A histidine near the target's N-terminus sat in the middle of this site, held between the antibody's heavy and light chains by packing and hydrogen bonds. The target was a TetR-like C-terminal domain-containing protein from Enterococcus, and the binder was an antibody Fv.

Target sequence: MSAYLRRTQHAKEVNFITLMTVYFKLQKEEAESVILLANAGLTETLITTFETVYSHLIEQGYVKLQRKNNKYTSIFMAGAVISVELRWIQSGMKGTPQEMGKILPVLFNFDK

Starting Fv: VH: QVQLQQSGAELVRPGTSVKISCKASGYFFRLNEMGWVKQRPGHGLEWIGDIFPRDDDINYNEKFKGKATLTADTSSSTAYMQLSSLTSEDSAVYFCATWFFGGYYWGQGTTLTVSS VL: DIQMTQSSSSFSVSLGDRTTITCKASEDIKDYLAWFQQKPGNAPRLLISGGDVLRTGVPSRFSGSGSGKDYTLSITSLQTEDVATYYCQQTNNVPYTFGGGTKLEIK

A model of the two together, with the target as the first chain:
Amino acid sequence: MSAYLRRTQHAKEVNFITLMTVYFKLQKEEAESVILLANAGLTETLITTFETVYSHLIEQGYVKLQRKNNKYTSIFMAGAVISVELRWIQSGMKGTPQEMGKILPVLFNFDK
Amino acid sequence: QVQLQQSGAELVRPGTSVKISCKASGYFFRLNEMGWVKQRPGHGLEWIGDIFPRDDDINYNEKFKGKATLTADTSSSTAYMQLSSLTSEDSAVYFCATWFFGGYYWGQGTTLTVSS
Amino acid sequence: DIQMTQSSSSFSVSLGDRTTITCKASEDIKDYLAWFQQKPGNAPRLLISGGDVLRTGVPSRFSGSGSGKDYTLSITSLQTEDVATYYCQQTNNVPYTFGGGTKLEIK
Repeated sequence: MSAYLRRTQHAKEVNFITLMTVYFKLQKEEAESVILLANAGLTETLITTFETVYSHLIEQGYVKLQRKNNKYTSIFMAGAVISVELRWIQSGMKGTPQEMGKILPVLFNFDK
Repeated sequence: QVQLQQSGAELVRPGTSVKISCKASGYFFRLNEMGWVKQRPGHGLEWIGDIFPRDDDINYNEKFKGKATLTADTSSSTAYMQLSSLTSEDSAVYFCATWFFGGYYWGQGTTLTVSS
Repeated sequence: DIQMTQSSSSFSVSLGDRTTITCKASEDIKDYLAWFQQKPGNAPRLLISGGDVLRTGVPSRFSGSGSGKDYTLSITSLQTEDVATYYCQQTNNVPYTFGGGTKLEIK
């Protein structure tokens, strides 16, 4: 995990499906902590954390929007990812991180 | 928003050890490498090593193995570098730095003076 | 270890002129190349990543080019605030080595 994240952060550009795959791999490894936060009523913390990272990726050009960015784009995507992630974990994590990592990029056509 | 705050200047004697701290805020300390860089006057920049705090996964420049020891405390979002068996060649400014997708954020530097 | 060689230790350049700084790696670094500006008493500032990606907040008179082993930082229309030392760094493989630095001075 660490070597992968290091190399990804130094890369000139990064495939968004690859980033989302790594995200779901990390969430699988930390699923107990994720569920603990959700059960404690701290789902907003998960959402704002993702929103922050996603906004940074857009600002730095790692995620290219096909539409104009607006003040709700990052929070919308964060809400979608966290809702999907929580359902996935609660259902026993059926589907691989690779399959899960494609959902938003494919659905919203972010594959470059 | 990303901030790296290093501990203050150190004046120490040869043969001793020193521990420099780097407190991080405004980003995800646990999930980003923290690197350390040495700069002596007239000698440019030397990469010492890095640590990935989540896993305590460390890479050292071979030149600094045995000289530098990197640690991280995720609960306080603080990285540390210990320098041992100090000599005058260890007198330098030391930076912590972290890479986060298109940004490379540096601490303010810590001046170490090793005086006999 | 990957050796990073900058072609000159210093340049004297007139205001408004174009200048270039070159950096050569001892092996292919696959665009894992960053350029930094450092002024006395300050930490380095990231200008260019990935060999040619201009970072947010860096003036458009700075640009990067190159691939493989050979990389170039260009400054067009030189300004007084561009007086600094410039470093390249590779991050393709540990240790993440720096070039020796190039000091840019005004004529």

Nothing was measured in a lab: the structures and the verdicts on the mutations all came from computer prediction. Numbering is sequential along each chain, without an antibody scheme. Antibody residues are marked heavy-chain or light-chain, and all others, like that histidine, His10, belong to the target. Each design was made from the best one so far, which I call the template.

Heavy-chain Phe52Tyr was predicted to destabilize the complex severely. The phenylalanine had packed against target Ser2, Leu5 and Arg6, and the variant had no reliable pose. Tyrosine adds only a hydroxyl, so perhaps that group found neither room nor a partner.

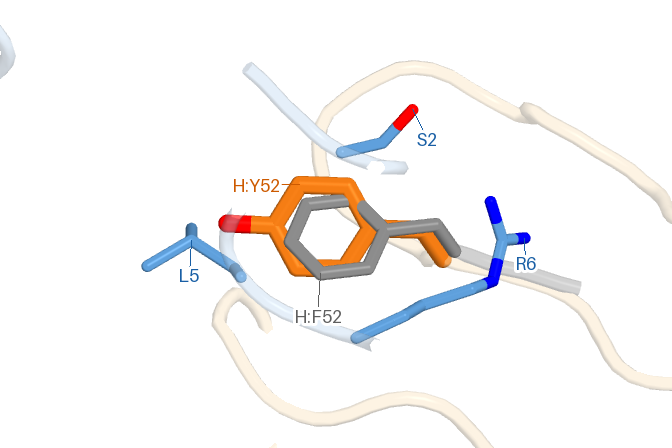
Heavy-chain Phe52Tyr laid onto the template's pose, with the old side chain gray, the new one orange, and target Ser2, Leu5 and Arg6 blue. Only one of the repeated predictions is pictured each time, with dashes for its possible hydrogen bonds; only those that persist from model to model count as bonds in the text.

Light-chain Val53Leu underperformed badly in silico. Valine had rested against Lys12, and with leucine the antibody could not be placed with confidence. The longer side chain may have crowded this target loop.

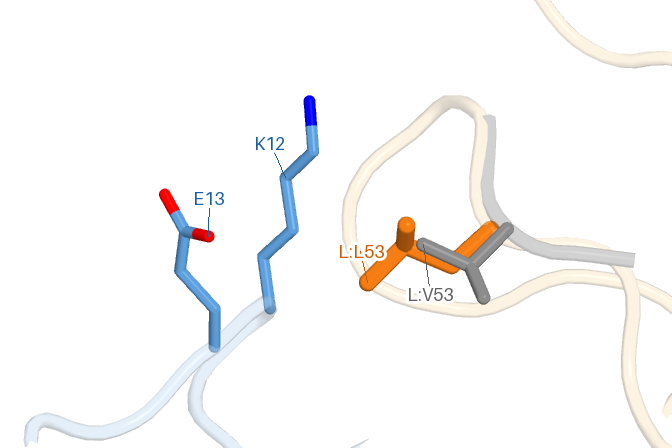
Light-chain Val53Leu on the template's pose, beside target Lys12 and Glu13.

Heavy-chain Leu31Tyr, Phe52Val and Tyr104Ala together were predicted to stabilize the complex. The new tyrosine kept leucine's packing against Leu26 but not its backbone hydrogen bond to Gln9. The valine only grazed Ser2 and Arg6, and the hydrogen bond to Ser2 passed from heavy-chain Asp57 to heavy-chain Asp55. Heavy-chain Phe100 gained packing against Val53, while heavy-chain position 104 had no lasting target contact before or after. A smaller side chain near Ser2 may have let the loops resettle, but no single mutation could be credited. All three went into the template.

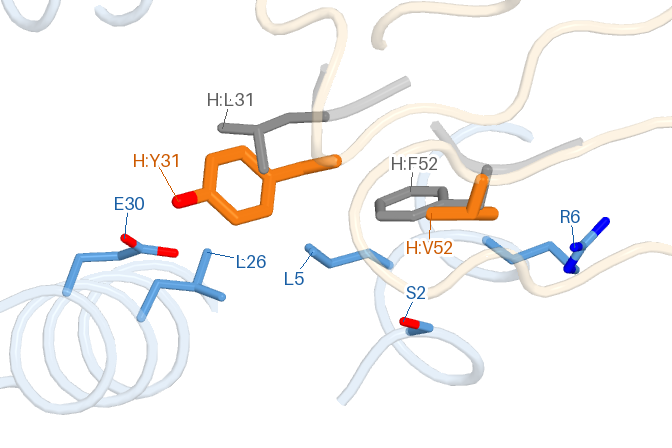
Heavy-chain Phe52Val and Leu31Tyr with target Ser2, Leu5, Arg6, Leu26 and Glu30.

Light-chain Gly50Tyr was predicted to be very harmful. The glycine had just brushed Lys12, and no dependable complex emerged with tyrosine. A glycine that close to the target may mark a spot with no room for a ring.

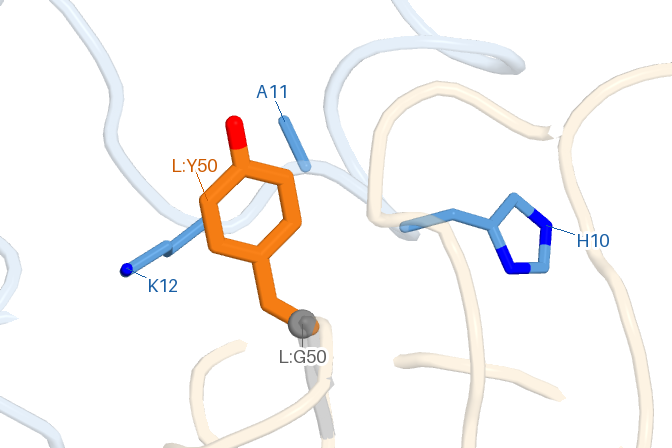
Light-chain Gly50Tyr on the template's pose, near target His10, Ala11 and Lys12.

Heavy-chain Phe28Leu and Phe101Ile, combined with light-chain Gly50Tyr, greatly underperformed in silico. Heavy-chain Phe28 had lain against Thr49 and Val53, and heavy-chain Phe101 had nestled among Thr8, Gln9, Val14, Leu19, Leu57 and Tyr62. The pose became uncertain, but the light-chain mutation had done that alone, so this said little about either ring.

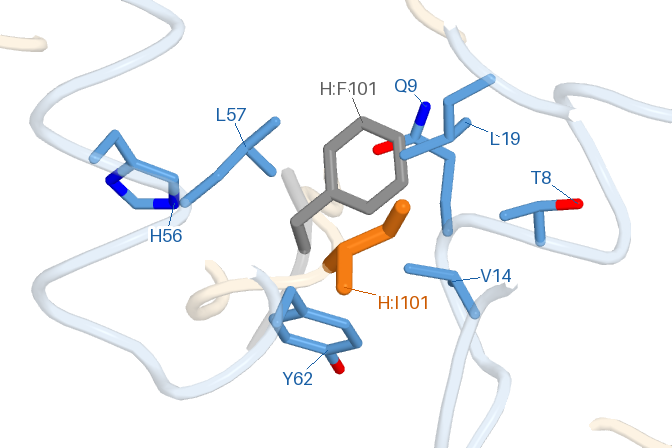
Heavy-chain Phe101Ile on the template's pose, among target Thr8, Gln9, Val14, Leu19, His56, Leu57 and Tyr62.

Heavy-chain Asn59Asp and Gly102Arg with light-chain Tyr96Asp were predicted to destabilize the complex greatly. The asparagine had skimmed Arg6, the glycine backbone had hydrogen-bonded to Tyr62, and the tyrosine had packed against His10. No trustworthy pose remained. Burying new charges is costly and could explain that, though their separate effects were unknown.

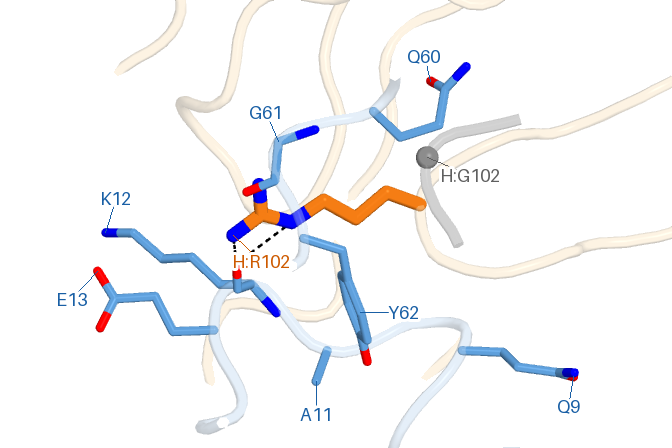
Heavy-chain Gly102Arg near target Gln9, Lys12, Glu13, Gln60 and Tyr62.

The design with heavy-chain Asp55Leu, Asn59Asp and Phe101Tyr underperformed by a wide margin in silico and had no convincing pose. Leucine could not keep aspartate's hydrogen bond to Ser2, and tyrosine would bring a hydroxyl into the largely hydrophobic pocket by Leu19 and Leu57. Either might have mattered, as might the added charge near Arg6.

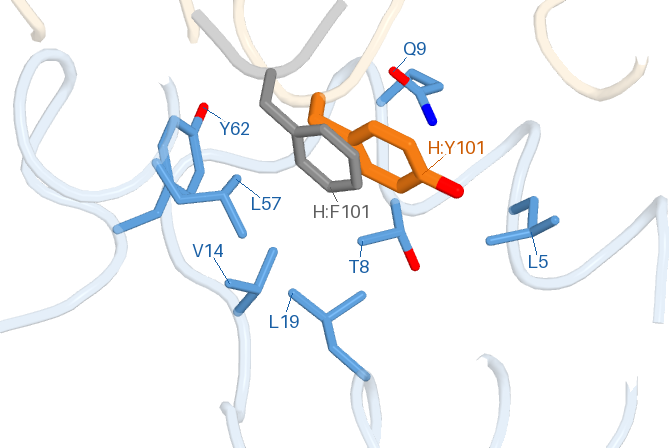
Heavy-chain Phe101Tyr on the template's pose, among target Leu5, Thr8, Gln9, Val14, Leu19, Leu57 and Tyr62.

Heavy-chain Arg54Tyr with light-chain Lys30Glu and Val53Ile was predicted to be strongly harmful. The arginine had formed salt bridges with Glu29 and Glu30, the lysine had sat near the like-charged Arg7, and the valine had touched Lys12. Losing the bridges may have outweighed any relief of repulsion, but there was no reliable structure to check.

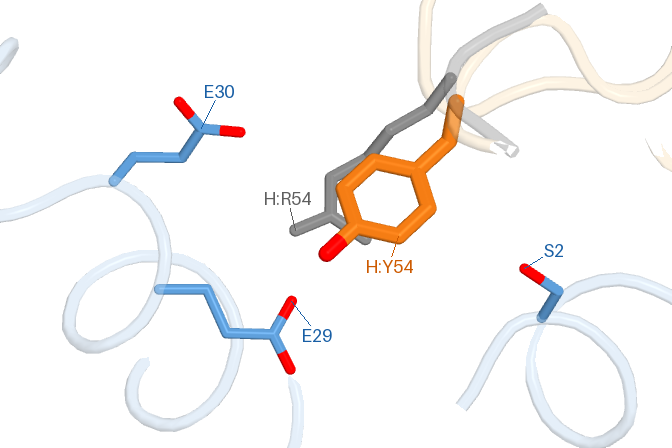
Heavy-chain Arg54Tyr on the template's pose, with target Ser2, Glu29 and Glu30.

For light-chain Tyr32Trp, the prediction was a heavily destabilized complex. Tyrosine had hydrogen-bonded to Arg7 while lying against Arg7, His10 and Ala11. Tryptophan lacks that hydroxyl and is wider, which may be why no clear pose was found.

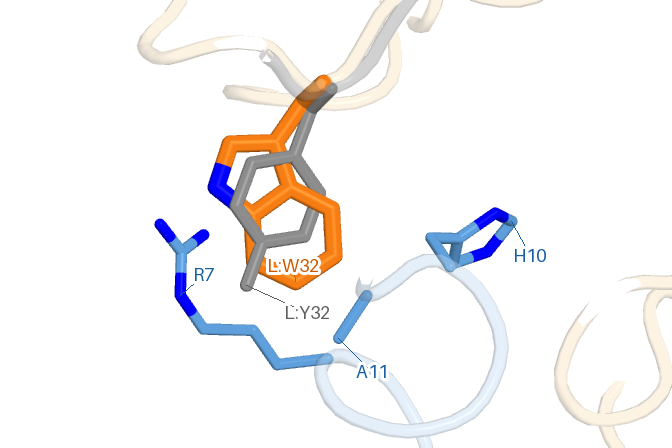
Light-chain Tyr32Trp on the template's pose, beside target Arg7, His10 and Ala11.

Heavy-chain Arg54Gly and Phe100Ser plus light-chain Tyr96Ala underperformed drastically in silico. They stripped away the side chains that had, respectively, bridged to Glu29 and Glu30, covered Val53 and His56, and leaned on His10. The placement became unreliable, plausibly because so much interface disappeared at once.

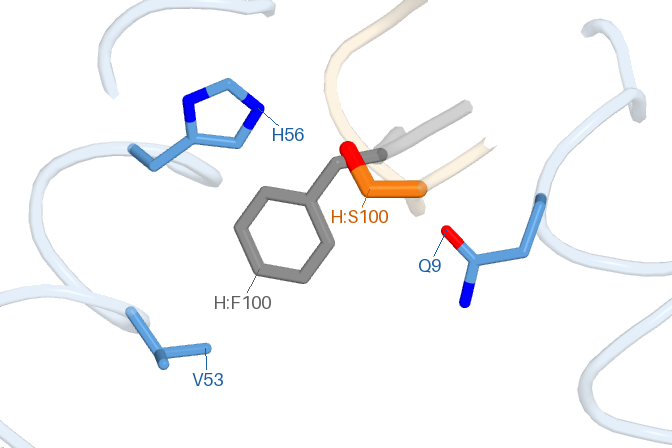
Heavy-chain Phe100Ser on the template's pose, with target Gln9, Val53 and His56.

Heavy-chain Tyr31Met and Gly102Trp with light-chain Asn92Gly were predicted to be highly harmful. The original residues had packed against Leu26 and hydrogen-bonded to Tyr62 and Arg7, in that order. Without a credible pose the cause stayed open, although tryptophan in place of a loop glycine was a natural suspect.

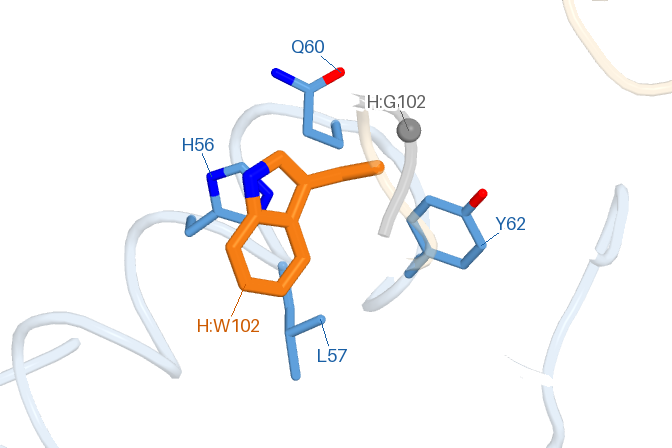
Heavy-chain Gly102Trp on the template's pose, near target His56, Leu57, Gln60 and Tyr62.

Heavy-chain Phe28His, Glu33Asp and Phe100Tyr were predicted to destabilize the complex sharply, leaving its geometry unresolved. The glutamate had reached Arg6 with a salt bridge and His10 with a hydrogen bond, a span aspartate may be too short for. Both rings next to Val53 also became more polar, so the blame could not be assigned.

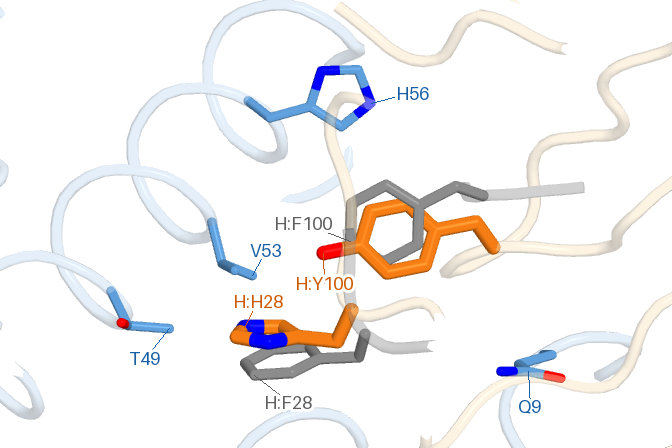
Heavy-chain Phe28His and Phe100Tyr with target Gln9, Thr49, Val53 and His56.

Heavy-chain Asn59Tyr was predicted to be harmless, finishing about level with the template. Tyrosine packed against Arg6, which asparagine had hardly reached. The added contact brought no evident benefit, and the mutation was not kept.

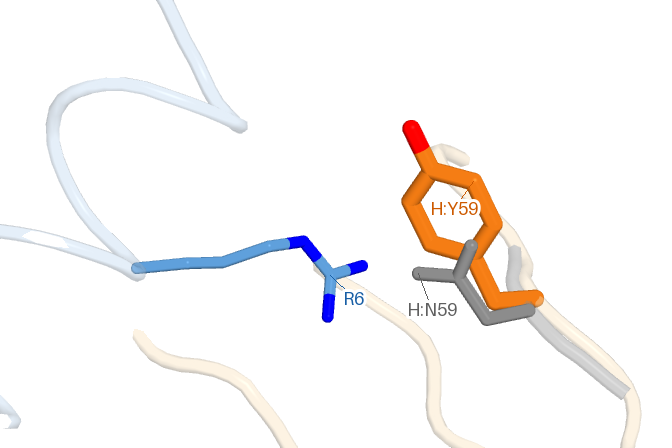
Heavy-chain Asn59Tyr beside target Arg6.

Light-chain Asp52Glu underperformed in silico. Glutamate preserved the salt bridge to Lys12 and added packing there, and heavy-chain Glu33 gained packing against Arg6. However, light-chain Val53 lost Lys12, and heavy-chain Phe101 lost Thr8 and Val14. The longer acid seemed to hold its partner at the expense of the fit elsewhere.

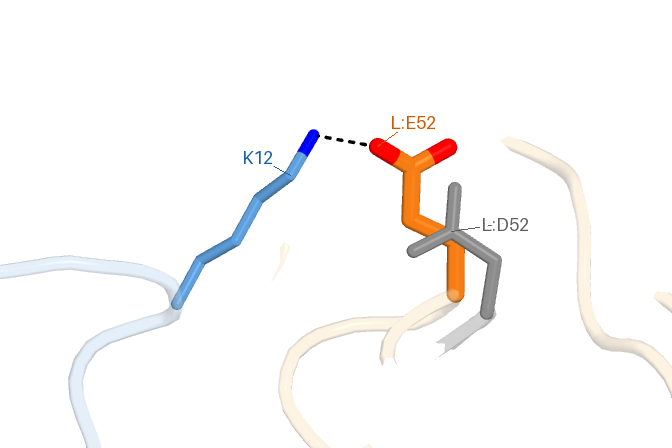
Light-chain Asp52Glu beside target Lys12.

Heavy-chain Gly103Ala outperformed the template in silico and was carried forward. Glycine had made no consistent contact, and alanine touched His56 only lightly. Heavy-chain Tyr31 gained packing against Glu30, while contacts were lost between heavy-chain Phe101 and Val14, heavy-chain Gly102 and Tyr62, and light-chain Tyr96 and His10. Those changes did not explain the gain; alanine may have stiffened the loop.

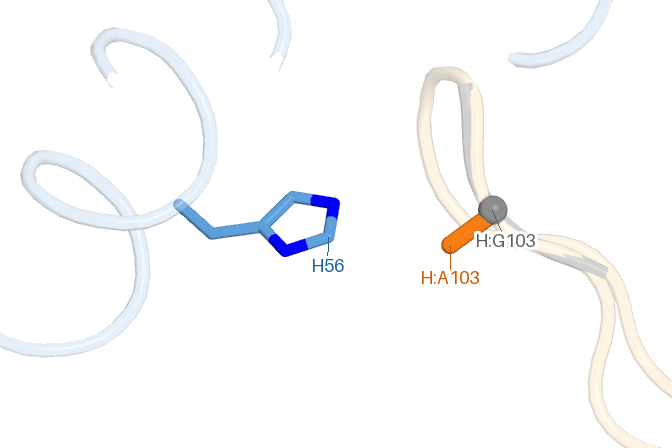
Heavy-chain Gly103Ala beside target His56.

Light-chain Tyr32Asp was predicted to be very harmful. Aspartate formed a salt bridge with Arg7 but gave up the ring's packing against Arg7, His10 and Ala11, and heavy-chain contacts shifted around Gln9 and elsewhere. Taken with the tryptophan result, this suggested that tyrosine's particular shape mattered more than charge pairing or sheer bulk.

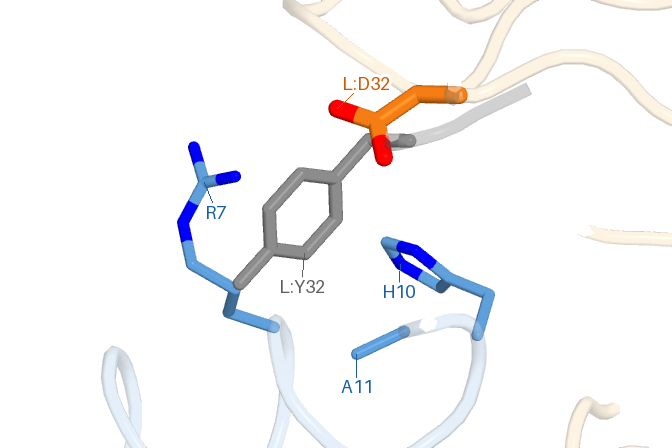
Light-chain Tyr32Asp with target Arg7, His10 and Ala11.

Heavy-chain Asn32Asp was predicted to be helpful and joined the template. Asparagine had hydrogen-bonded to Gln9, whereas aspartate scarcely met it. Meanwhile, light-chain Tyr32 moved its hydrogen bond to the backbone of Arg7. The contacts offered no clear reason for the improvement, though extra negative charge might suit the target's basic N-terminal helix.

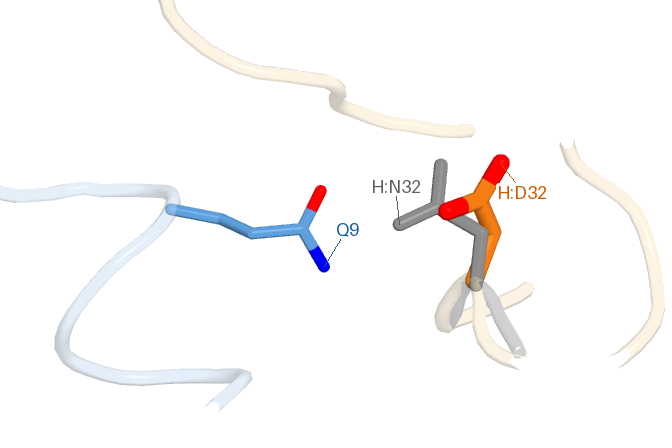
Heavy-chain Asn32Asp beside target Gln9.

Heavy-chain Trp99Ser underperformed severely in silico. Tryptophan had packed against Gln9 and His10 and donated a hydrogen bond to the Gln9 backbone. Serine was probably too small for either job, and the design had no dependable pose.

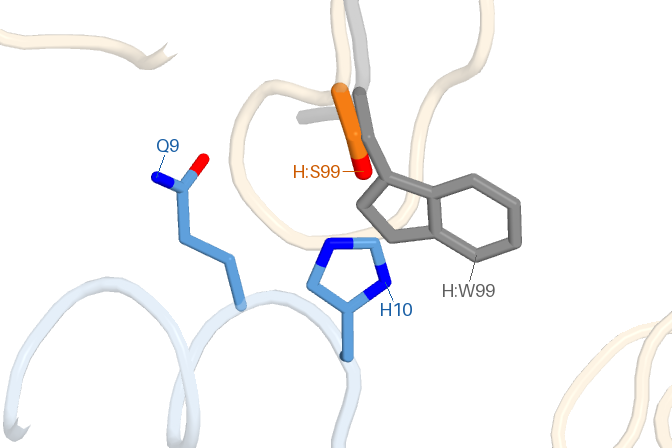
Heavy-chain Trp99Ser on the template's pose, with target Gln9 and His10.

The best design overall carried heavy-chain Leu31Tyr, Asn32Asp, Phe52Val, Gly103Ala and Tyr104Ala, with the light chain unchanged. It far outperformed the starting Fv in silico, and its interface was predicted with confidence.

Final Fv: VH: QVQLQQSGAELVRPGTSVKISCKASGYFFRYDEMGWVKQRPGHGLEWIGDIVPRDDDINYNEKFKGKATLTADTSSSTAYMQLSSLTSEDSAVYFCATWFFGAAYWGQGTTLTVSS VL: DIQMTQSSSSFSVSLGDRTTITCKASEDIKDYLAWFQQKPGNAPRLLISGGDVLRTGVPSRFSGSGSGKDYTLSITSLQTEDVATYYCQQTNNVPYTFGGGTKLEIK

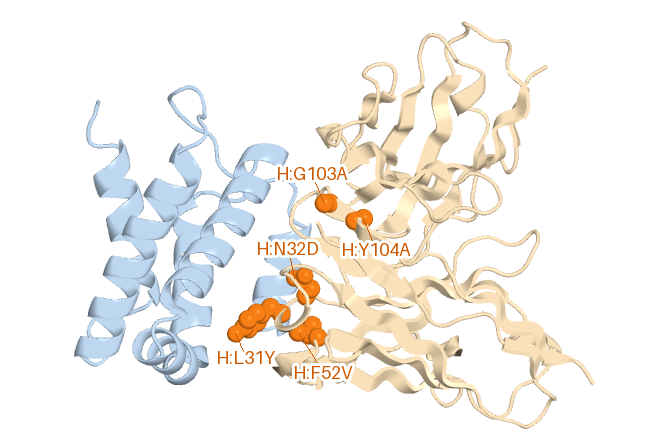
The whole final complex, with the target pale blue, the antibody pale orange and side chains that differ from the start as orange spheres.

Taken together, the predictions favored an aromatic core around the target's Arg7 to Ala11 stretch. Heavy-chain Trp99 on Gln9 and His10, and light-chain Tyr32 on Arg7, His10 and Ala11, had the clearest support from single mutations. Heavy-chain Phe100 and Phe101 extended that core toward Val53, His56, Leu19 and Leu57, although they were only ever mutated in combinations.

Around the core, the favored model matched the target's charges: heavy-chain Glu33, Asp50 and Asp57 at Arg6, heavy-chain Arg30 and Arg54 at the Glu29 and Glu30 patch, and the short light-chain Asp52 at Lys12. The individually supported gains were small substitutions with little direct contact, heavy-chain Ala103 and Asp32, while heavy-chain Tyr31, Val52 and Ala104 were favored as a set.

The predictions argued against extra bulk at light-chain positions 50, 52 and 53 near Lys12, against tyrosine at heavy-chain position 52, and against trading a well-seated ring for a salt bridge. They favored keeping the aromatic core intact and the side chains facing Lys12 compact.